# A minibinder for a phage gp6-like head-tail connector protein

The starting design is a helical minibinder of 87 residues. Its first and third helices lie against a helix and the following loop of the target, a phage gp6-like head-tail connector protein.

Target sequence: MEETKQFHPLLAVFKERMKIFHDAEDGNLSRMLTSSEKAILDLTGAFDLSDSRTEELVLERARYLYNDQVEFFFTNFQGELLELSLQNHPIGGKEC

Starting design: GPLQTLRRILALLQRLLREPFSRETHRVLRAMIRAARRAIRELEAIERAGGGTRRGRRAERRLLRRAYRDLYRLLAELKRAIRAAAQ

This is the structural model for those sequences.
């Protein structure tokens, strides 16, 4: 019932960064992380979060979303996102 | 910082230009290289003229906003050119 839903793998790391020491928001925080992962993978062309730069961007976007500032995220990270997009594109030198 | 990030982007674009892509894809890559080089030169000029000043910081923000707007438009063109060649 309440234990059947799997939370986002970064939830514990995110809560530690945000200094959230309760479980009352876990569902909402997990949804924010899931939404942020999708956005970052779409923006960068990354396949997963194995690259620490991609993981960091997911955590940062979730922080902006939590603070109701997500509309400023892209402007603040556009260089990092573009760099990863060029590296991760199928023709960006990594695809064989 | 912003200058180092742009330099890394330029290097990636130059490497991509050496790949065997279509003529249209190479044209878009060259446009992106020109935009990155221009942004780097303009940012260096702002730093020389007083990068720590209020005027310098405002000029830097305007430059970066314009540069990345152009680079992202070109990125979309690049992806379309690659997709078109794959068909």
């Amino acid at each position: 019932m309440e234990e059947t839903k799997q939370f986002h793998p970064l939830l514990a790391v995110f809560k530690e960064r945000m200094k959230i020491f309760h479980d009352a928001e876990d569902g909402n925080l997990s949804r924010m992380l899931t939404s942020s992962e999708k956005a970052i993978l779409d923006l960068t062309g990354a396949f997963d979060l194995s690259d620490s730069r991609t993981e960091e961007l997911v955590l940062e976007r979730a922080r902006y979303l939590y603070n109701d500032q997500v509309e400023f995220f892209f402007t603040n990270f556009q260089g990092e996102l573009l760099e990863l997009s060029l590296q991760n594109h199928p023709i960006g030198g990594k695809e064989c | 910082g912003p200058l180092q990030t742009l330099r890394r982007i330029l290097a990636l674009l130059q490497r991509l230009l050496r790949e065997p892509f279509s003529r249209e894809t190479h044209r878009v890559l060259r446009a992106m290289i020109r935009a990155a080089r221009r942004a780097i030169r303009e940012l260096e000029a702002i730093e020389r003229a007083g990068g720590g000043t209020r005027r310098g910081r405002r000029a830097e923000r305007r430059l970066l906003r314009r540069a990345y707007r152009d680079l992202y438009r070109l990125l979309a063109e690049l992806k379309r050119a690659i997709r078109a060649a794959a068909q």

Binder residues Ile9, Tyr68, Leu71, Tyr72 and Leu75 gather around target Leu82, while Leu12 and Leu13 cover target Leu86. Binder Arg8 forms a salt bridge with target Glu83, and binder Leu16, Phe21 and Ile82 meet Ile91 in the target's loop.

All structures and binding effects described here are computed, and none is measured. Each design changes binder residues in the working design, the best so far, and is compared with it.

## Proline in place of Arg8, histidine in place of Leu16, alanine in place of Tyr68

What do these changes to helices 1 and 3 do?

Prediction: Affinity is expected to fall sharply, and no reliable pose emerges. Proline cannot keep the salt bridge to target Glu83 and may distort the helix. Histidine brings polarity beside target Ile91, and alanine lacks the ring that covers target Gln78, Gly79 and Leu82.

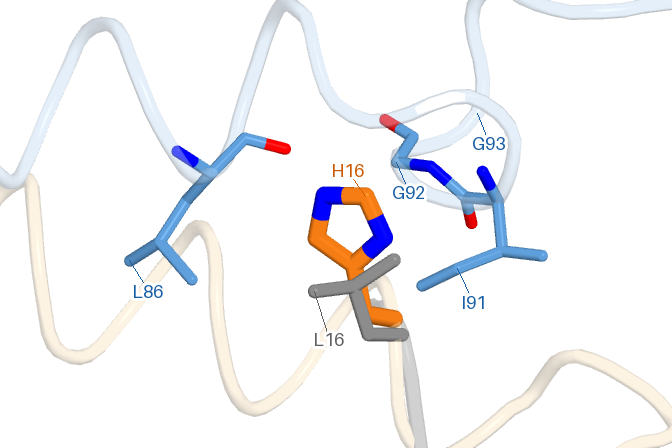
Histidine in place of Leu16, overlaid on the earlier pose near target Leu86, Ile91 and Gly92, with the old side chain gray, the new orange and target residues blue. These views use one predicted model apiece and draw its polar contacts as dashes; the text goes by what most predictions agree on, which may be fewer bonds.

## Glutamine in place of Thr5, tryptophan in place of Arg8, isoleucine in place of Leu78

How does this combination fare?

Prediction: It comes out far behind, with its placement uncertain. Tryptophan cannot pair with the charge of target Glu83, and glutamine may fit less well against target Gly79. The original Leu78 only grazes target Leu86.

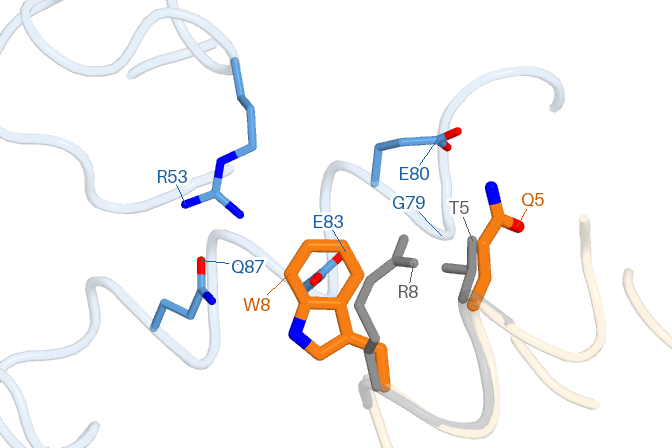
Binder Gln5 and Trp8, overlaid on the earlier pose near target Gly79 and Glu83.

## Arginine in place of Tyr72, phenylalanine in place of Leu75, arginine in place of Lys79

What follows from reworking helix 3?

Prediction: Predicted affinity falls steeply, leaving no trustworthy pose. Tyr72 lies against target Phe74, Gln78 and Leu82, a largely nonpolar patch that may suit arginine poorly. The larger side chains facing target Leu82 and His89 could also contribute.

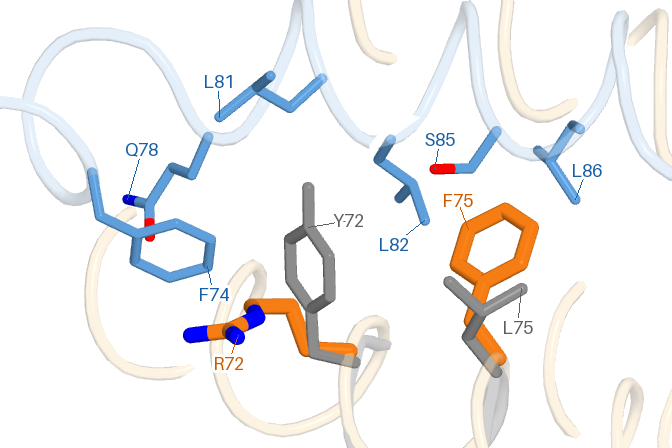
Binder Arg72 and Phe75, overlaid on the earlier pose near target Phe74 and Leu82.

## Leucine in place of Ile9, tryptophan in place of Tyr72

How do chemically related side chains compare?

Prediction: The design lands far behind and has no dependable pose. Tryptophan lacks tyrosine's hydroxyl, the likely source of hydrogen bonds to the target backbone at Gln78 and Leu82. Leucine alters the shape presented to target Leu82 and Glu83.

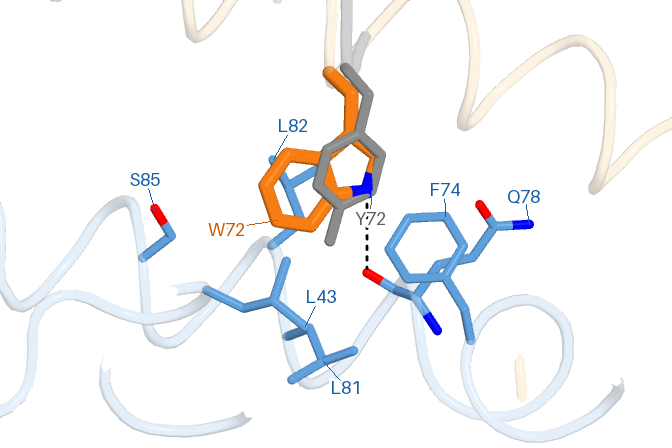
Tryptophan in place of Tyr72, with target Phe74, Gln78 and Leu82.

## Leucine in place of both Phe21 and Tyr72

What happens when these rings become aliphatic?

Prediction: Modelled affinity falls a long way, and the binding arrangement is unresolved. Leucine stays hydrophobic but offers less surface to target Ile91 and Phe74, and its side chain cannot reproduce Tyr72's hydrogen bonds.

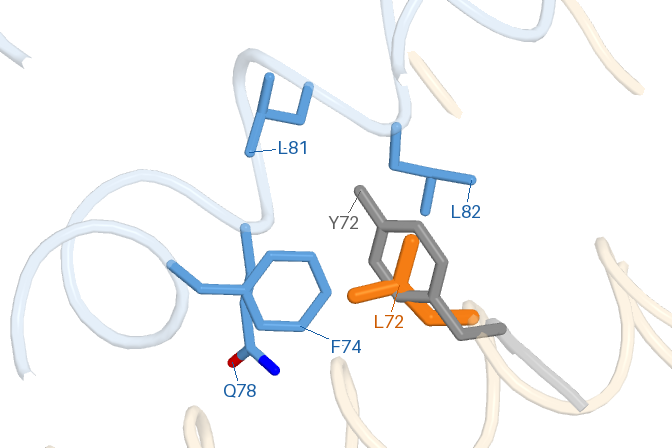
Leucine in place of Tyr72, with target Phe74, Gln78 and Leu82.

## Tyrosine in place of Phe21, leucine in place of Tyr68

Where do these loop and helix changes leave the design?

Prediction: It ends up far behind, without a credible pose. Losing the ring over target Gln78, Gly79 and Leu82 may be costly, though the added hydroxyl near target Ile91 could matter too.

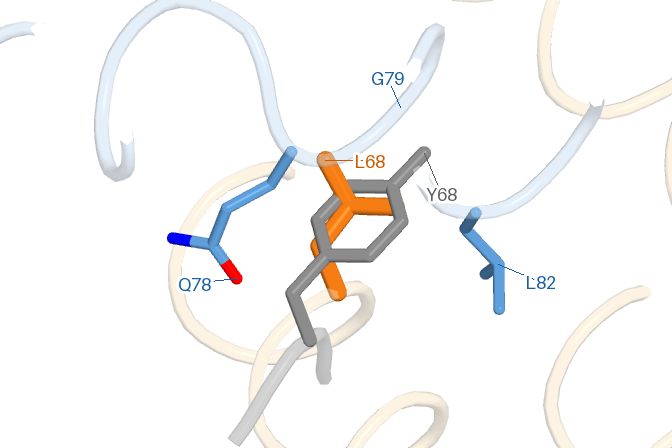
Leucine in place of Tyr68, with target Gln78, Gly79 and Leu82.

## Phenylalanine in place of Leu12, tyrosine in place of Leu16, lysine in place of Tyr72

What comes of rings in helix 1 and a charge in helix 3?

Prediction: Computed affinity falls heavily, and placement is unclear. The rings may crowd target Leu86 and Ile91, where the leucines rest, while lysine replaces the aromatic surface against target Phe74.

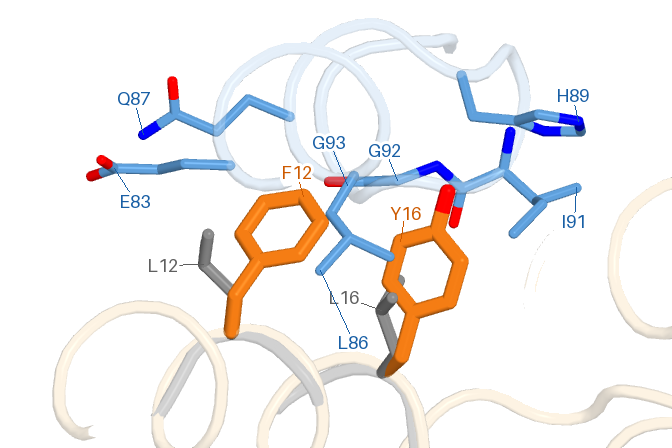
Binder Phe12 and Tyr16, overlaid on the earlier pose near target Leu86, Gln87 and Ile91.

## Lysine in place of Thr5, asparagine in place of Ile9

How does a more polar helix 1 perform?

Prediction: This design trails by a wide margin, with no settled pose. Asparagine probably covers target Leu82 less well than isoleucine, and lysine puts a long, charged chain where compact threonine meets target Gly79.

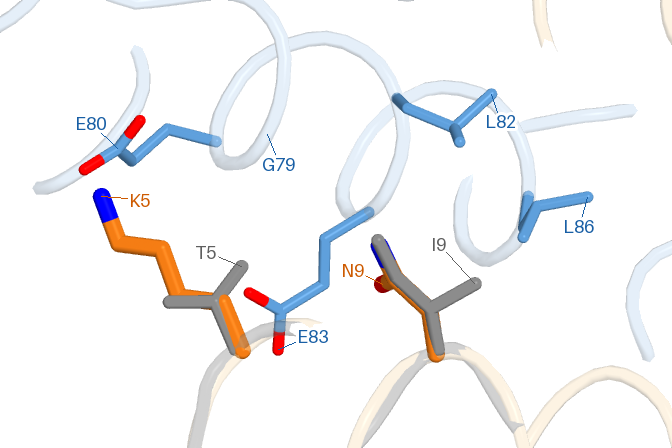
Binder Lys5 and Asn9, overlaid on the earlier pose near target Gly79, Leu82 and Glu83.

## Asparagine in place of Arg8, serine in place of Tyr68, phenylalanine in place of Lys79

Which way do these changes move the design?

Prediction: Expected affinity falls greatly, and the binder cannot be placed reliably. The charge facing target Glu83 and a ring over target Leu82 both disappear. Phenylalanine also replaces the flexible chain beside target His89, so the cause is ambiguous.

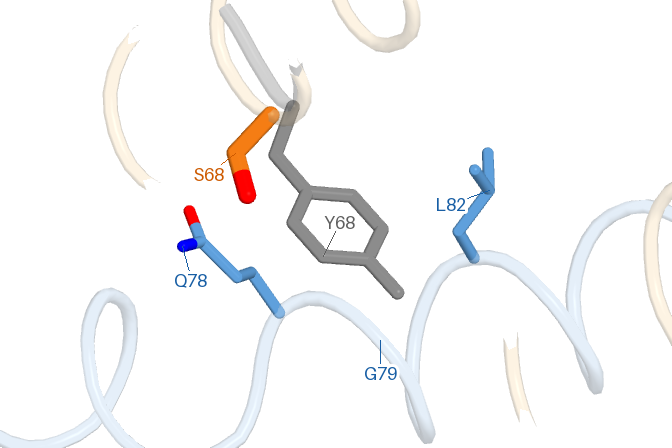
Serine in place of Tyr68, overlaid on the earlier pose near target Gln78, Gly79 and Leu82.

## Leucine in place of Ile9, tyrosine in place of Phe21, asparagine in place of Tyr68

What is their joint effect?

Prediction: The design comes out far behind, its pose in doubt. Positions 9 and 68 both border target Leu82, so their packing may suffer together. The hydroxyl's effect near target Ile91 cannot be separated.

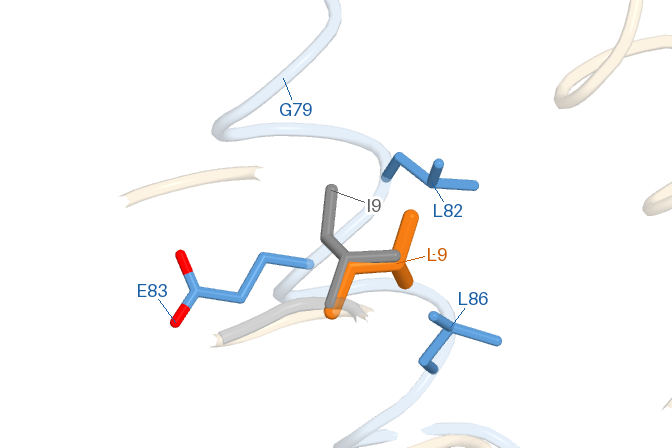
Leucine in place of Ile9, overlaid on the earlier pose near target Leu82 and Glu83.

## Asparagine in place of Arg8, phenylalanine in place of Tyr72

What happens without this charge and this hydroxyl?

Prediction: Predicted affinity falls sharply. Phe72 keeps the packing against target Phe74, Gln78 and Leu82 and adds Leu81, but the backbone hydrogen bonds vanish. Asn8 hydrogen-bonds to target Glu83, replacing the salt bridge. Since the ring's packing survives, one or both lost polar interactions probably matter.

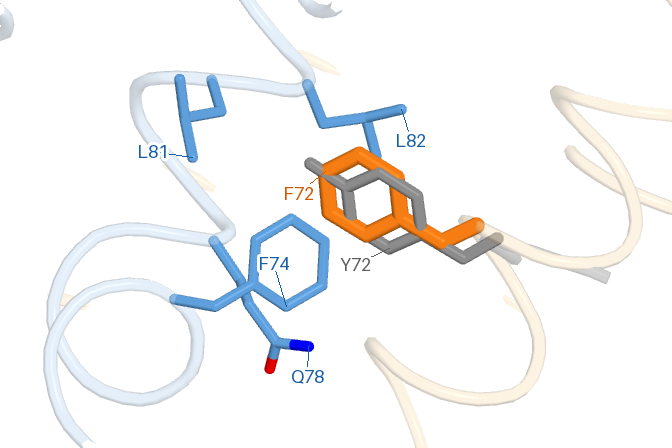
Phenylalanine in place of Tyr72, with target Phe74, Gln78, Leu81 and Leu82.

## Isoleucine in place of Leu12, asparagine in place of Phe21

How do these changes to helix 1 and the next loop fare?

Prediction: Predicted affinity rises, and both changes enter the working design. Ile12 meets target Glu83, Leu86 and Gln87 just as leucine does, while Asn21 only brushes target Ile91, against which phenylalanine packs. These contacts do not explain the gain.

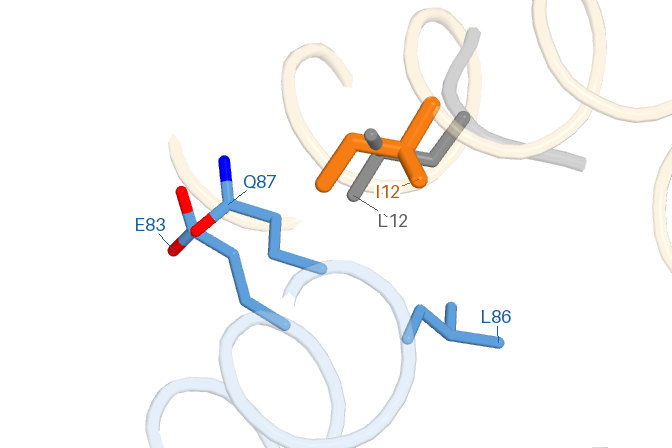
Isoleucine in place of Leu12, with target Glu83, Leu86 and Gln87.

## Threonine in place of Ala36, asparagine in place of Arg65, tyrosine in place of Leu75

What do these changes to helices 2 and 3 do?

Prediction: The design comes out ahead and becomes the working design. Tyr75 keeps leucine's contact with target Leu82, extends to Ser85 and Leu86, and hydrogen-bonds to the Ser85 backbone. Asn65 hydrogen-bonds to target Gln78, whereas arginine has no lasting contact. Neither residue at position 36 steadily engages the target. The new contacts plausibly help, but no single change can take the credit.

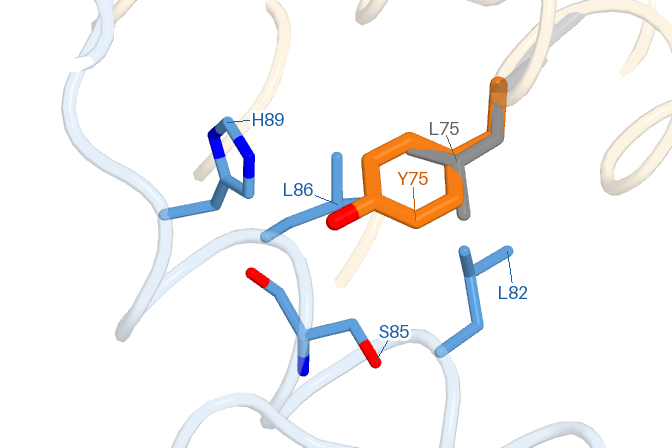
Tyrosine in place of Leu75, with target Leu82, Ser85 and Leu86.

## Tyrosine in place of Thr5, isoleucine in place of Asn21

How does the new working design respond?

Prediction: Modelled affinity falls steeply. Tyr5 keeps the contact with target Gly79 and adds Glu80, position 21 still only skims target Ile91, and binder Ile82 picks up target His89. The contacts give no clear reason for the loss.

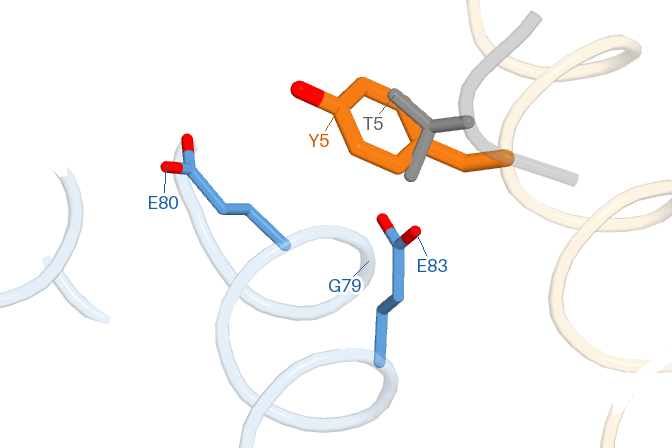
Tyrosine in place of Thr5, with target Gly79, Glu80 and Glu83.

## Glutamate in place of Arg8, glutamine in place of Glu19, tyrosine in place of Leu64

What follows from altering charges and adding a ring?

Prediction: The design comes out far behind. Glu8 puts a negative charge beside target Glu83, so repulsion probably replaces the salt bridge. Position 19 goes from grazing target Ile91 to resting on Gly92, and position 64 trades a faint contact with target Gln78 for faint ones with Gly79 and Glu80.

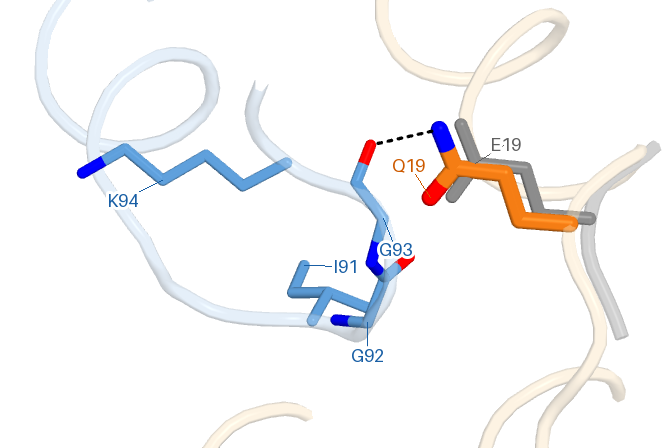
Glutamine in place of Glu19, with target Ile91 and Gly92.

## Methionine in place of Leu16, glutamine in place of Asn21, alanine in place of Arg55

Where does this combination land?

Prediction: Predicted affinity holds about level, and the working design stays as it is. Met16 keeps target Ile91 and adds Leu86, Gln21 sits more fully against target Ile91, and binder Ile82 gains target His89. Position 55 has no stable contact either way. The extra packing brings no evident net benefit.

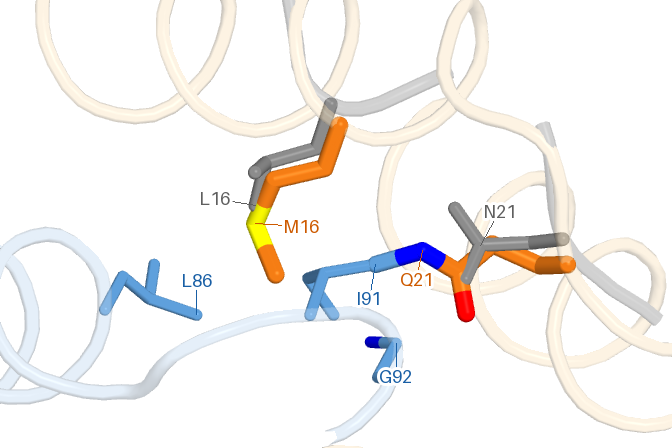
Binder Met16 and Gln21, with target Leu86, Ile91 and Gly92.

## The final design

The best design overall carries Ile12, Asn21, Thr36, Asn65 and Tyr75. It comes out ahead of the start in the prediction, with a confidently modelled interface.

Final sequence: GPLQTLRRILAILQRLLREPNSRETHRVLRAMIRATRRAIRELEAIERAGGGTRRGRRAERRLLNRAYRDLYRLYAELKRAIRAAAQ

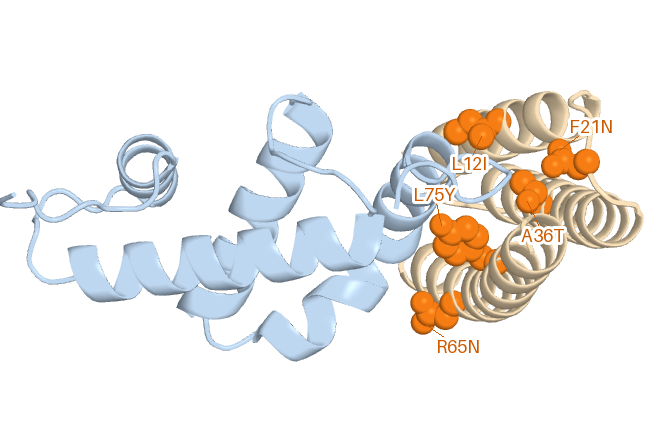
The final complex, with the target pale blue, the binder pale orange and side chains that differ from the start as orange spheres.

## What this target wants from a binder

The predictions favor hydrophobic cover for target Leu82, Leu86 and Ile91, supplied by binder Ile9, Ile12, Leu13, Leu16, Leu71 and Ile82 together with the ring of Tyr68. Tyrosines at binder positions 72 and 75 combine packing with hydrogen bonds to the target backbone. Around this core, the favored binder has Arg8 paired with target Glu83, Asn65 bonded to target Gln78 and a small Thr5 against target Gly79. Binder position 21 need not be aromatic.

The predictions argue against replacing binder Thr5, Arg8, Ile9, Tyr68 or Tyr72. Every design that does so falls far behind, even with similar side chains, although each carries other changes too. Above all, they favor keeping the salt bridge and backbone hydrogen bonds over simply adding packing at the edges.